Researcher: The target is UPF0298 protein SSU05_1549 from Streptococcus suis.

Target sequence: MFEKKNRTCLTVYLHYNRDARKLSQYGDIVYHSKRLQYVLVYMDQELVKATILKLKKERFVKKVVPSYIKELDQNFVGNLWRDEEPSVVG

Starting minibinder: GDEERRAIEAAVAGYPDEFLEVFANLRGSFSREELFEIFYTMLQPILGRPVIDRSAARDIFNRLLAQQ

Modelled complex:
Amino acid sequence: MFEKKNRTCLTVYLHYNRDARKLSQYGDIVYHSKRLQYVLVYMDQELVKATILKLKKERFVKKVVPSYIKELDQNFVGNLWRDEEPSVVG
Amino acid sequence: GDEERRAIEAAVAGYPDEFLEVFANLRGSFSREELFEIFYTMLQPILGRPVIDRSAARDIFNRLLAQQ
């Protein structure tokens, strides 16, 4: 059975846990860590870059980090980190 | 290497309820590879950095899933 590689997750850190439900408009909420105050949101891979840019402008969002699992092979993380200051790294 | 593997094992041991919650809630709805991506991604907030040893992370993930 062939699995499509069209989806991935983002780690979205929140200032307040109560804002987690605001992320449902961006994808499927698959996990919410109340202890570490982040949400994993699953979405189509094509939407990741645009979604990161949108979430970085939201005041309720503390930080957005992409999944690095595929980018070690596809150079996505390297491009993201090399082109700008690492403000995404806490 | 050994350092990354130990760090991953320590992270899992320090957050056992979180990883068990994810596996219990998602294993029927997500494929094994999707669960691995979620597991891999959950390590980063705990370690404060990306995991670069995918093989070590997969080995530990497989052991945890087999314990279910």

Modeller: Every structure and binding outcome here is computed, not measured.

Researcher: Does Y40V with I46F weaken or strengthen binding to the target?

Modeller: Neither; predicted binding is steady. Binder Y40 originally rests against target Y68 and I69, while I46 grazes target L36. The variant cannot be placed reliably, so its contacts offer no explanation. The starting design remains the parent, the design on which new swaps are made.

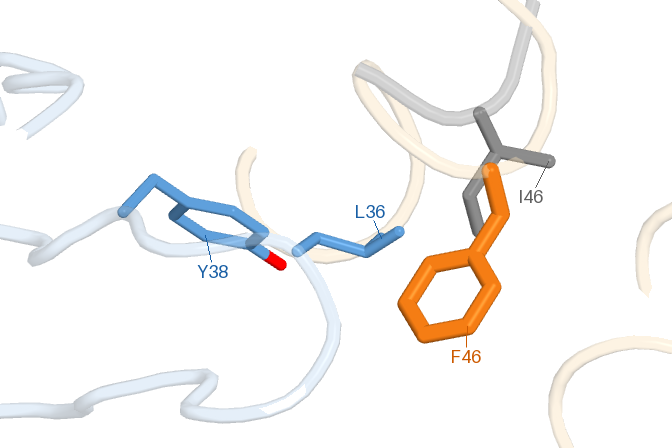
Binder swap I46F, with the old side chain in gray, the new one in orange, and target L36 and Y38 in blue. In every panel, a dashed line is a polar contact in that particular model; only those that persist from model to model count as bonds in the text.

Researcher: Is E33K with V51N expected to enhance or reduce affinity?

Modeller: It is expected to do neither, and the parent stays. Binder position 33 has no lasting contact either way. In a binder loop, N51 makes hydrogen bonds that valine's side chain cannot, to target N79 and the backbone of Q74 and N75. Such bonds may only repay the cost of displacing water.

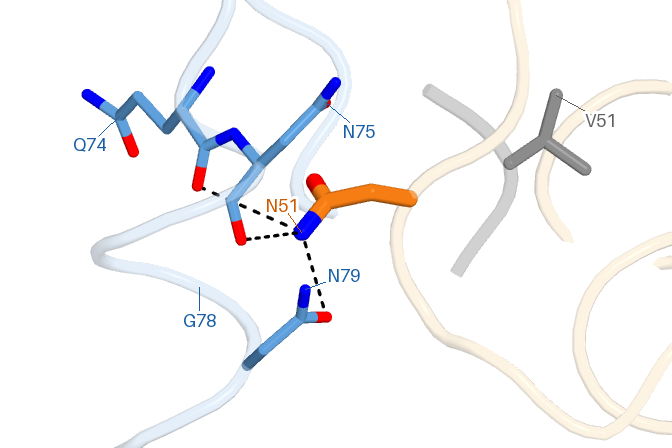
Binder swap V51N with target Q74, N75, G78 and N79.

Researcher: Is binding increased, decreased or unchanged by Y40N with P45N?

Modeller: Unchanged in the prediction, so neither is kept. In binder helix 3, N40 gives up the tyrosine's packing on target Y68 and I69. Proline 45 lies against target Y13 and Y38; asparagine keeps the Y38 contact and hydrogen-bonds to target T11 and Y13. The binder shifts, and gains may offset losses.

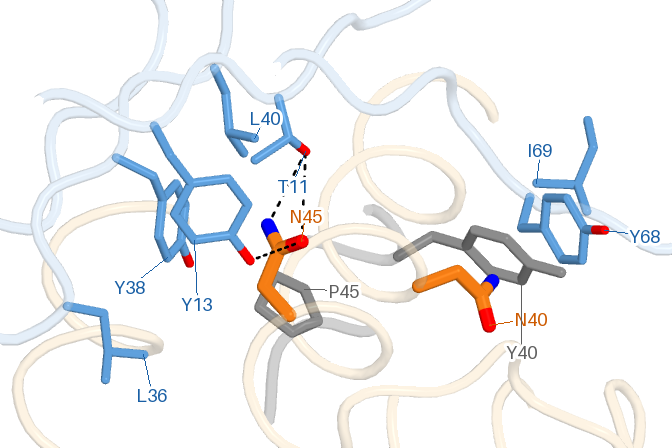
Binder swaps P45N and Y40N with target T11, Y13, Y38, Y68 and I69.

Researcher: In short, what is the expected effect of F30Y with S55E?

Modeller: They are expected to enhance binding, and both enter the parent. Binder loop residue Y30 covers target V30 and Y42 just as phenylalanine does, and position 55 in helix 4 has no stable partner before or after. The contacts don't explain the gain or say which swap supplies it.

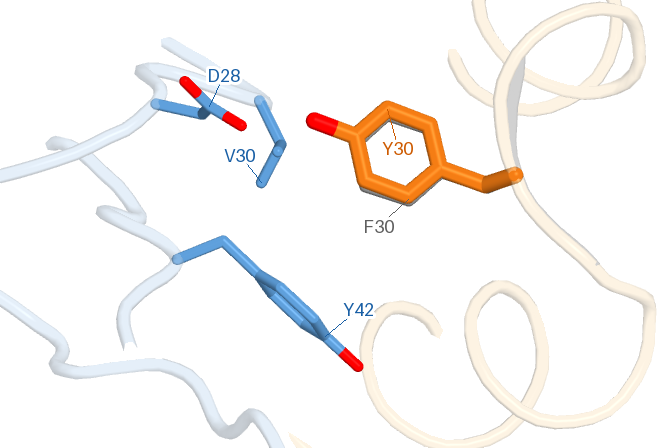
Binder swap F30Y with target D28, V30 and Y42, the old binder laid onto the new pose.

Researcher: What happens when the binder carries E34F and T41Q?

Modeller: Predicted binding deteriorates, so both are dropped. F34 leans on target Y42 as glutamate does. Binder T41 sits against target strand residues C9 and L40, whereas Q41 instead meets target S67 and bonds to the backbone of P66. The binder shifts, and its E37 loses a hydrogen bond to target T8. Glutamine may be too long here, though F34 could share the blame.

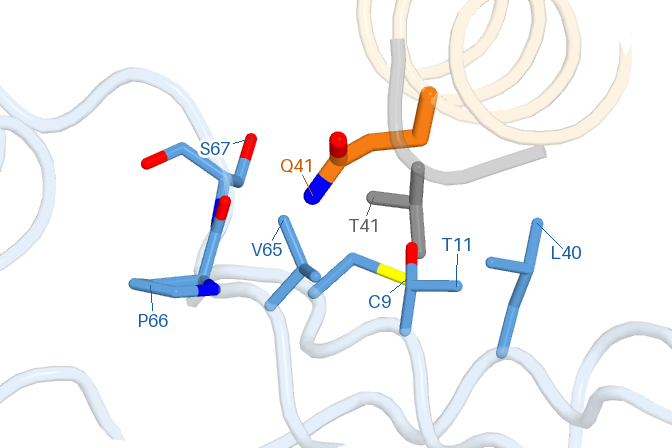
Binder swap T41Q with target C9, L40, P66 and S67.

Researcher: Would T41N with Q44N count as affinity-maturing?

Modeller: Yes, predicted affinity rises greatly, and this becomes the parent. Binder N41 keeps the packing on target C9 and L40 and adds contact with S67, including a hydrogen bond. Shortening binder Q44 to asparagine leaves it just brushing target Y68, while binder E37 gains contact with target C9. A compact amide seems to suit position 41, but the credit belongs to the pair.

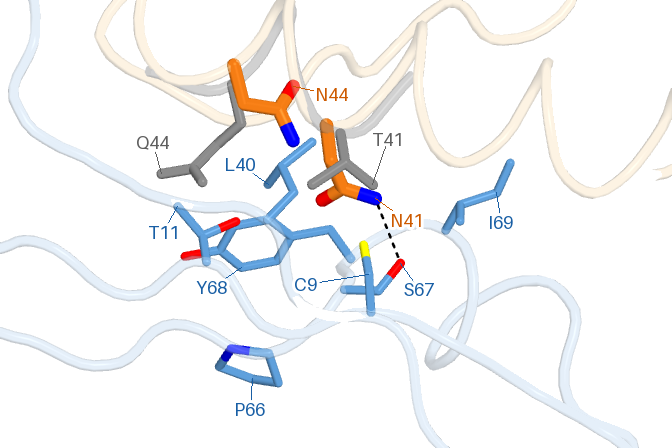
Binder swaps T41N and Q44N with target C9, L40, S67 and Y68.

Researcher: Does L26F with I46D weaken or strengthen binding?

Modeller: It weakens predicted binding severely, and the parent stands. There, L26 in helix 2 lies against target V30, and I46 skims target L36. The variant has no dependable placement, so I cannot tell whether the bulkier ring or the short acid, a poor helix former, is responsible.

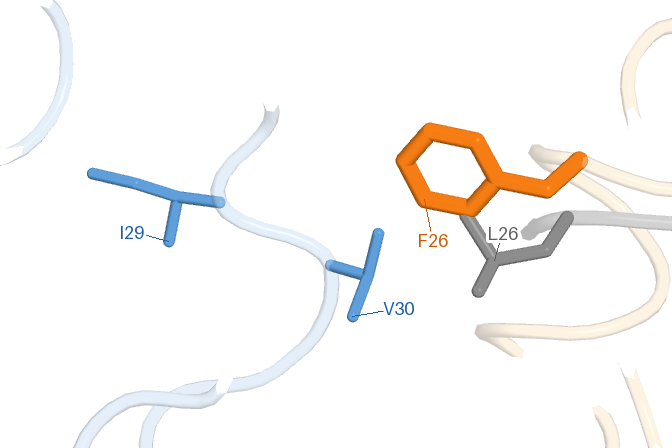
Binder swap L26F with target I29 and V30.

Researcher: Should N41Q with P45L enhance or reduce affinity?

Modeller: It is expected to reduce it sharply, so neither is kept. The parent's N41 fits against target C9, L40 and S67, and its P45 against target Y38. Both replacements are larger, and the resulting complex is too uncertain to read. Crowding is plausible, particularly as glutamine at 41 now appears in two setbacks.

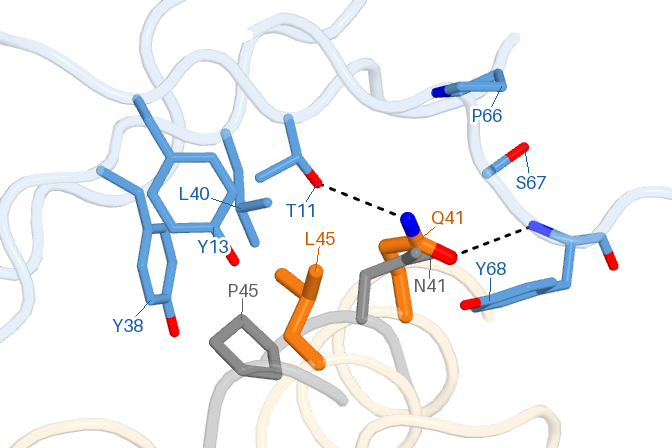
Binder swaps N41Q and P45L with target Y13, Y38, L40 and S67.

Researcher: How would you classify binding with P45A and I46E: increased, decreased or unchanged?

Modeller: Increased, as modelled, and both join the parent. The small A45 preserves contact with target Y38. Where isoleucine hardly reaches target L36, E46 forms a salt bridge with R35 in the same loop. That charge pairing may drive the gain, with glutamate reaching farther than aspartate could, but alanine may also steady helix 3.

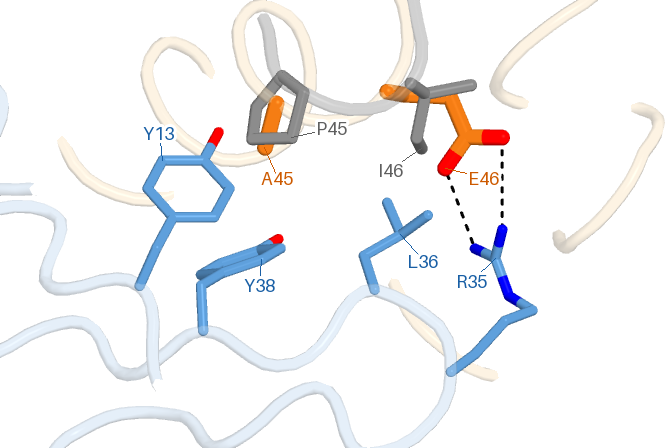
Binder swaps P45A and I46E with target Y13, R35, L36 and Y38.

Researcher: Briefly, what should E33S with Q67A do to binding?

Modeller: They are expected to have no real effect, and the parent is retained. Neither binder position engages the target consistently, before or after. Some packing appears elsewhere, including binder P50 and I52 on target W81, without evident benefit.

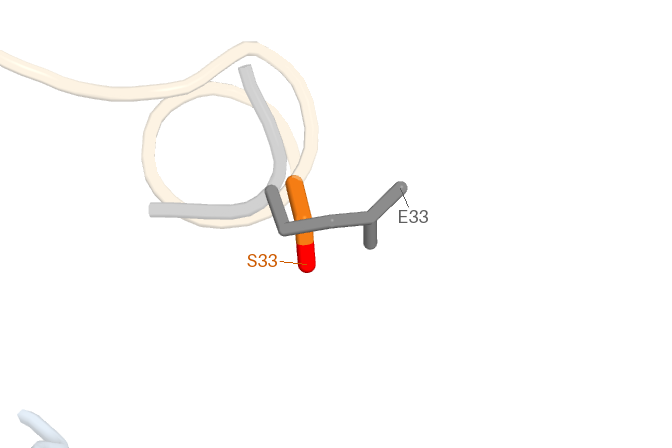
Binder swap E33S, with no target residue close enough to be drawn.

Researcher: What becomes of binding with E18I and V22F?

Modeller: It is predicted to deteriorate badly, so both are discarded. In binder helix 2, E18 hydrogen-bonds to target Y31 and pairs with R35, while V22 nestles against that same tyrosine. I18 touches target Y31 but can make neither polar interaction, and F22 loses steady contact. This patch seems to reward matched charge and size over added hydrophobic bulk.

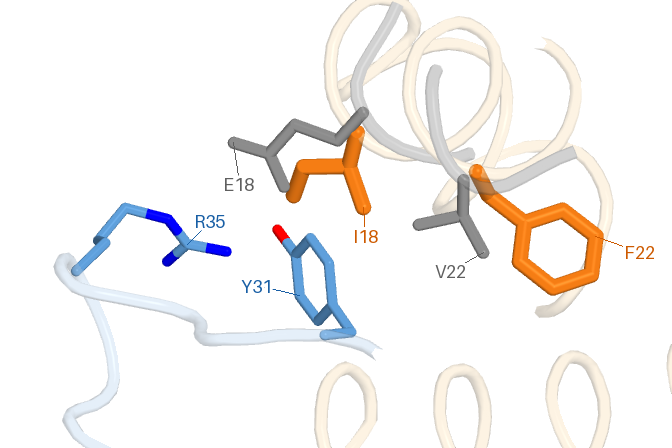
Binder swaps E18I and V22F with target Y31 and R35.

Researcher: Would Y15E with I52L mature affinity?

Modeller: No, it erodes predicted affinity, and the parent stays. Binder loop residue 15 still lies along target R35 and now adds a salt bridge, while position 52 remains without a steady partner. Binder N41 loses its packing on target L40. Since the parent's E18 and E46 already pair with that arginine, a third acid may add little, though the cause of the drop is unclear.

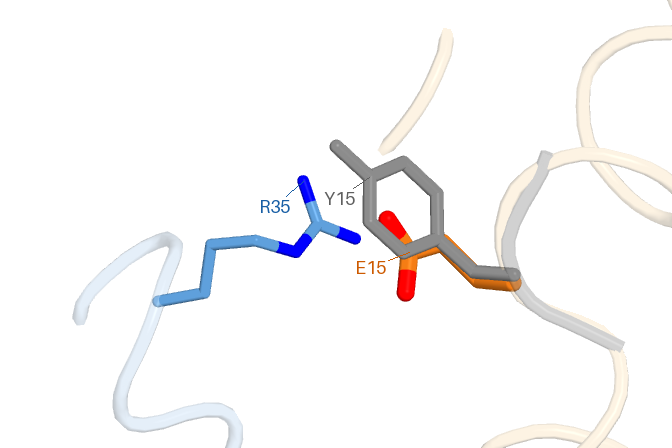
Binder swap Y15E with target R35.

Researcher: Is binding weakened or strengthened by Y15R with R54E?

Modeller: Weakened, by prediction, so neither carries forward. R15 keeps contact with target R35 but brings two positive charges together. In helix 4, E54 forfeits the arginine's salt bridge to target D73. Binder F36 and E37 also come off target I69, and binder Y40 off target Y68. Either charge change could be responsible.

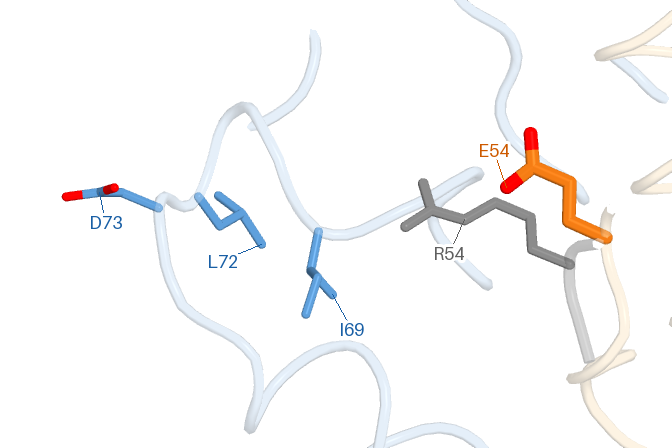
Binder swap R54E with target I69, L72 and D73.

Researcher: Do you expect E37D with Y40M to be affinity-enhancing or affinity-reducing?

Modeller: Reducing, in the prediction, and the parent holds. Binder E37 hydrogen-bonds to target T8, Y42 and S67 and packs against T8, C9 and I69. Aspartate, one carbon shorter, keeps only the Y42 and S67 bonds. M40 loses the ring's contacts with target Y68 and I69. Earlier trials tolerate replacing binder Y40, so I suspect the shortened acid more.

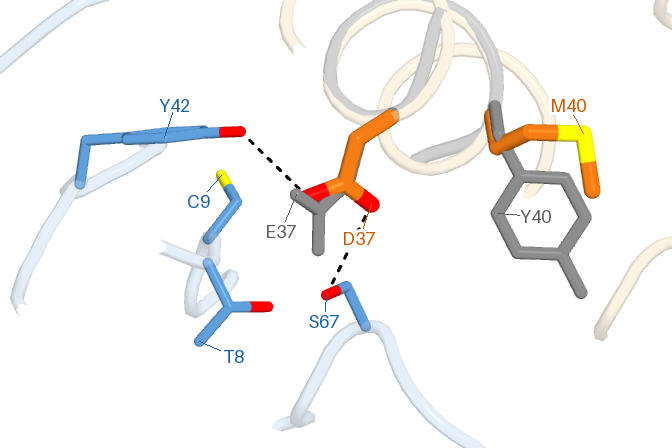
Binder swaps E37D and Y40M with target T8, C9, Y42 and S67, the old binder laid onto the new pose.

Researcher: Does L26I with I52W leave binding increased, decreased or unchanged?

Modeller: Decreased, as computed, so both are set aside. Binder residue 26 only grazes target V30 in either form, and the large W52 finds no lasting contact, like the isoleucine before it. Binder Y40 and P50 lose target Y68, and binder N41 loses target L40, which suggests an indirect disturbance.

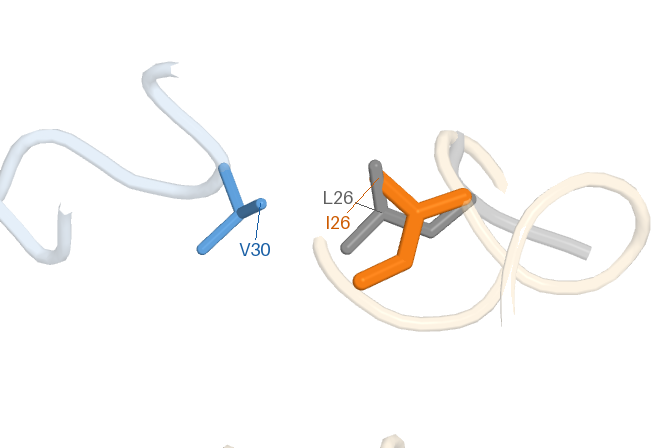
Binder swap L26I with target V30.

Researcher: What is the expected effect of M42F with R54N?

Modeller: They are expected to diminish binding, and the parent is unchanged. Binder F42 meets target Y31 as methionine does, while N54 exchanges the salt bridge with target D73 for contact with L72. Binder E18 also loses its bridge to target R35. The lost charge pairs may explain the decline, but neither swap is isolated.

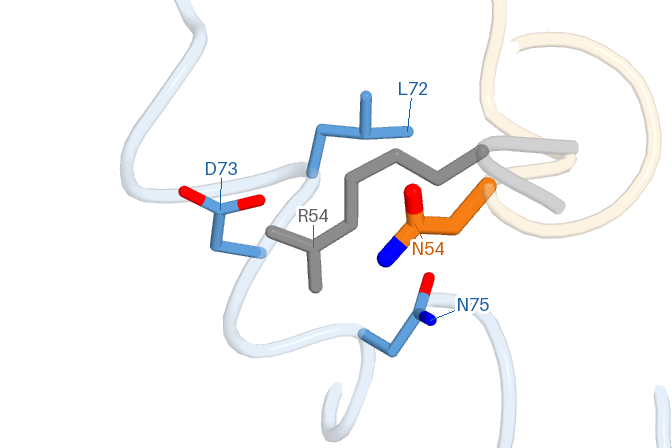
Binder swap R54N with target L72, D73 and N75, the old binder laid onto the new pose.

Researcher: How does binding fare when the binder carries N41T and R54L?

Modeller: It is predicted to stay level, so the parent remains. T41 holds target C9 and L40 but gives up S67, and L54 rests on target L72 instead of pairing with D73. Binder P50 and I52 gain contact with target W81. New hydrophobic packing may compensate; in any case, neither lost polar interaction appears indispensable.

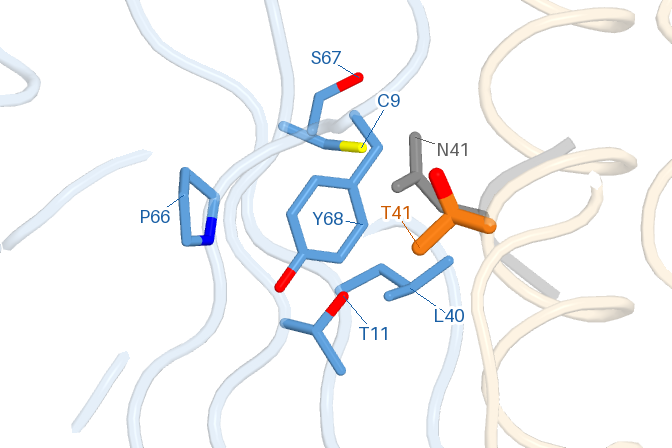
Binder swap N41T with target C9, L40 and S67.

Researcher: Would Y15R with I52S be considered affinity-maturing?

Modeller: No, modelled affinity stays flat, and neither is adopted. Like tyrosine, binder R15 lies against target R35, despite their like charges, while S52 now lightly touches target L72. This tolerance points to R54E as the likelier culprit in the earlier Y15R trial, unless S52 masks a cost.

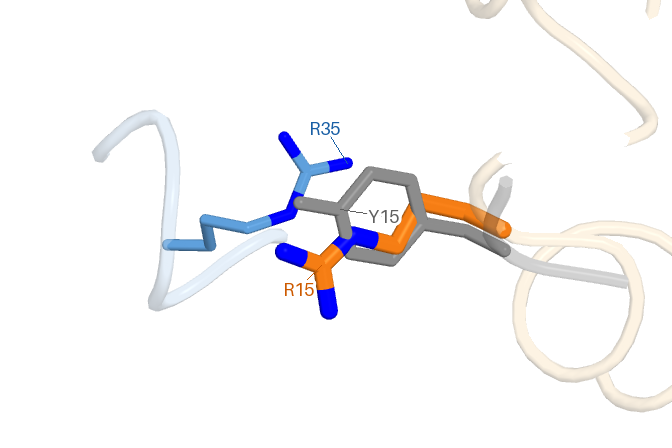
Binder swap Y15R with target R35.

Researcher: Which design is best overall?

Modeller: The parent carrying F30Y, T41N, Q44N, P45A, I46E and S55E. Its predicted binding is far better than the starting design's, and its interface is modelled with confidence.

Final sequence: GDEERRAIEAAVAGYPDEFLEVFANLRGSYSREELFEIFYNMLNAELGRPVIDREAARDIFNRLLAQQ

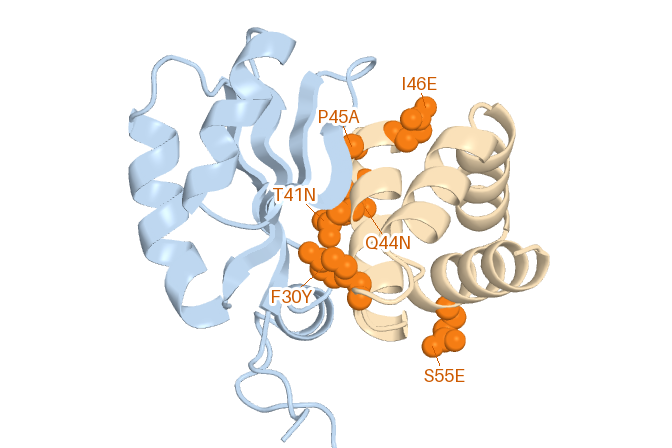
The whole final complex, with the target in pale blue, the binder in pale orange and side chains that differ from the start as orange spheres.

Researcher: What does this target want from a binder?

Modeller: The predictions favor an interface built around binder helix 3. Glutamate at 37 reaches target T8, Y42 and S67. A compact polar residue at 41, asparagine in the best design, fits against target C9 and L40, and a small residue at 45 meets target Y38. Around these, binder Y30 and I38 cover target V30 and Y42, binder V22 and M42 meet target Y31, and binder F36 and Y40 lie on target I69, although Y40 can sometimes be replaced.

They also favor glutamates at binder 18 and 46 to pair with target R35, and arginine at 54 for target D73, with leucine there tolerated alongside N41T.

They argue against glutamine at 41, a shorter acid at 37, an acid at 54, a hydrophobic replacement at 18 and extra bulk at 22, 26 or 45. Because the swaps come in pairs, each of these preferences is an inference. An added hydrogen bond or salt bridge does not by itself ensure better predicted binding, so judge it together with the contacts lost elsewhere.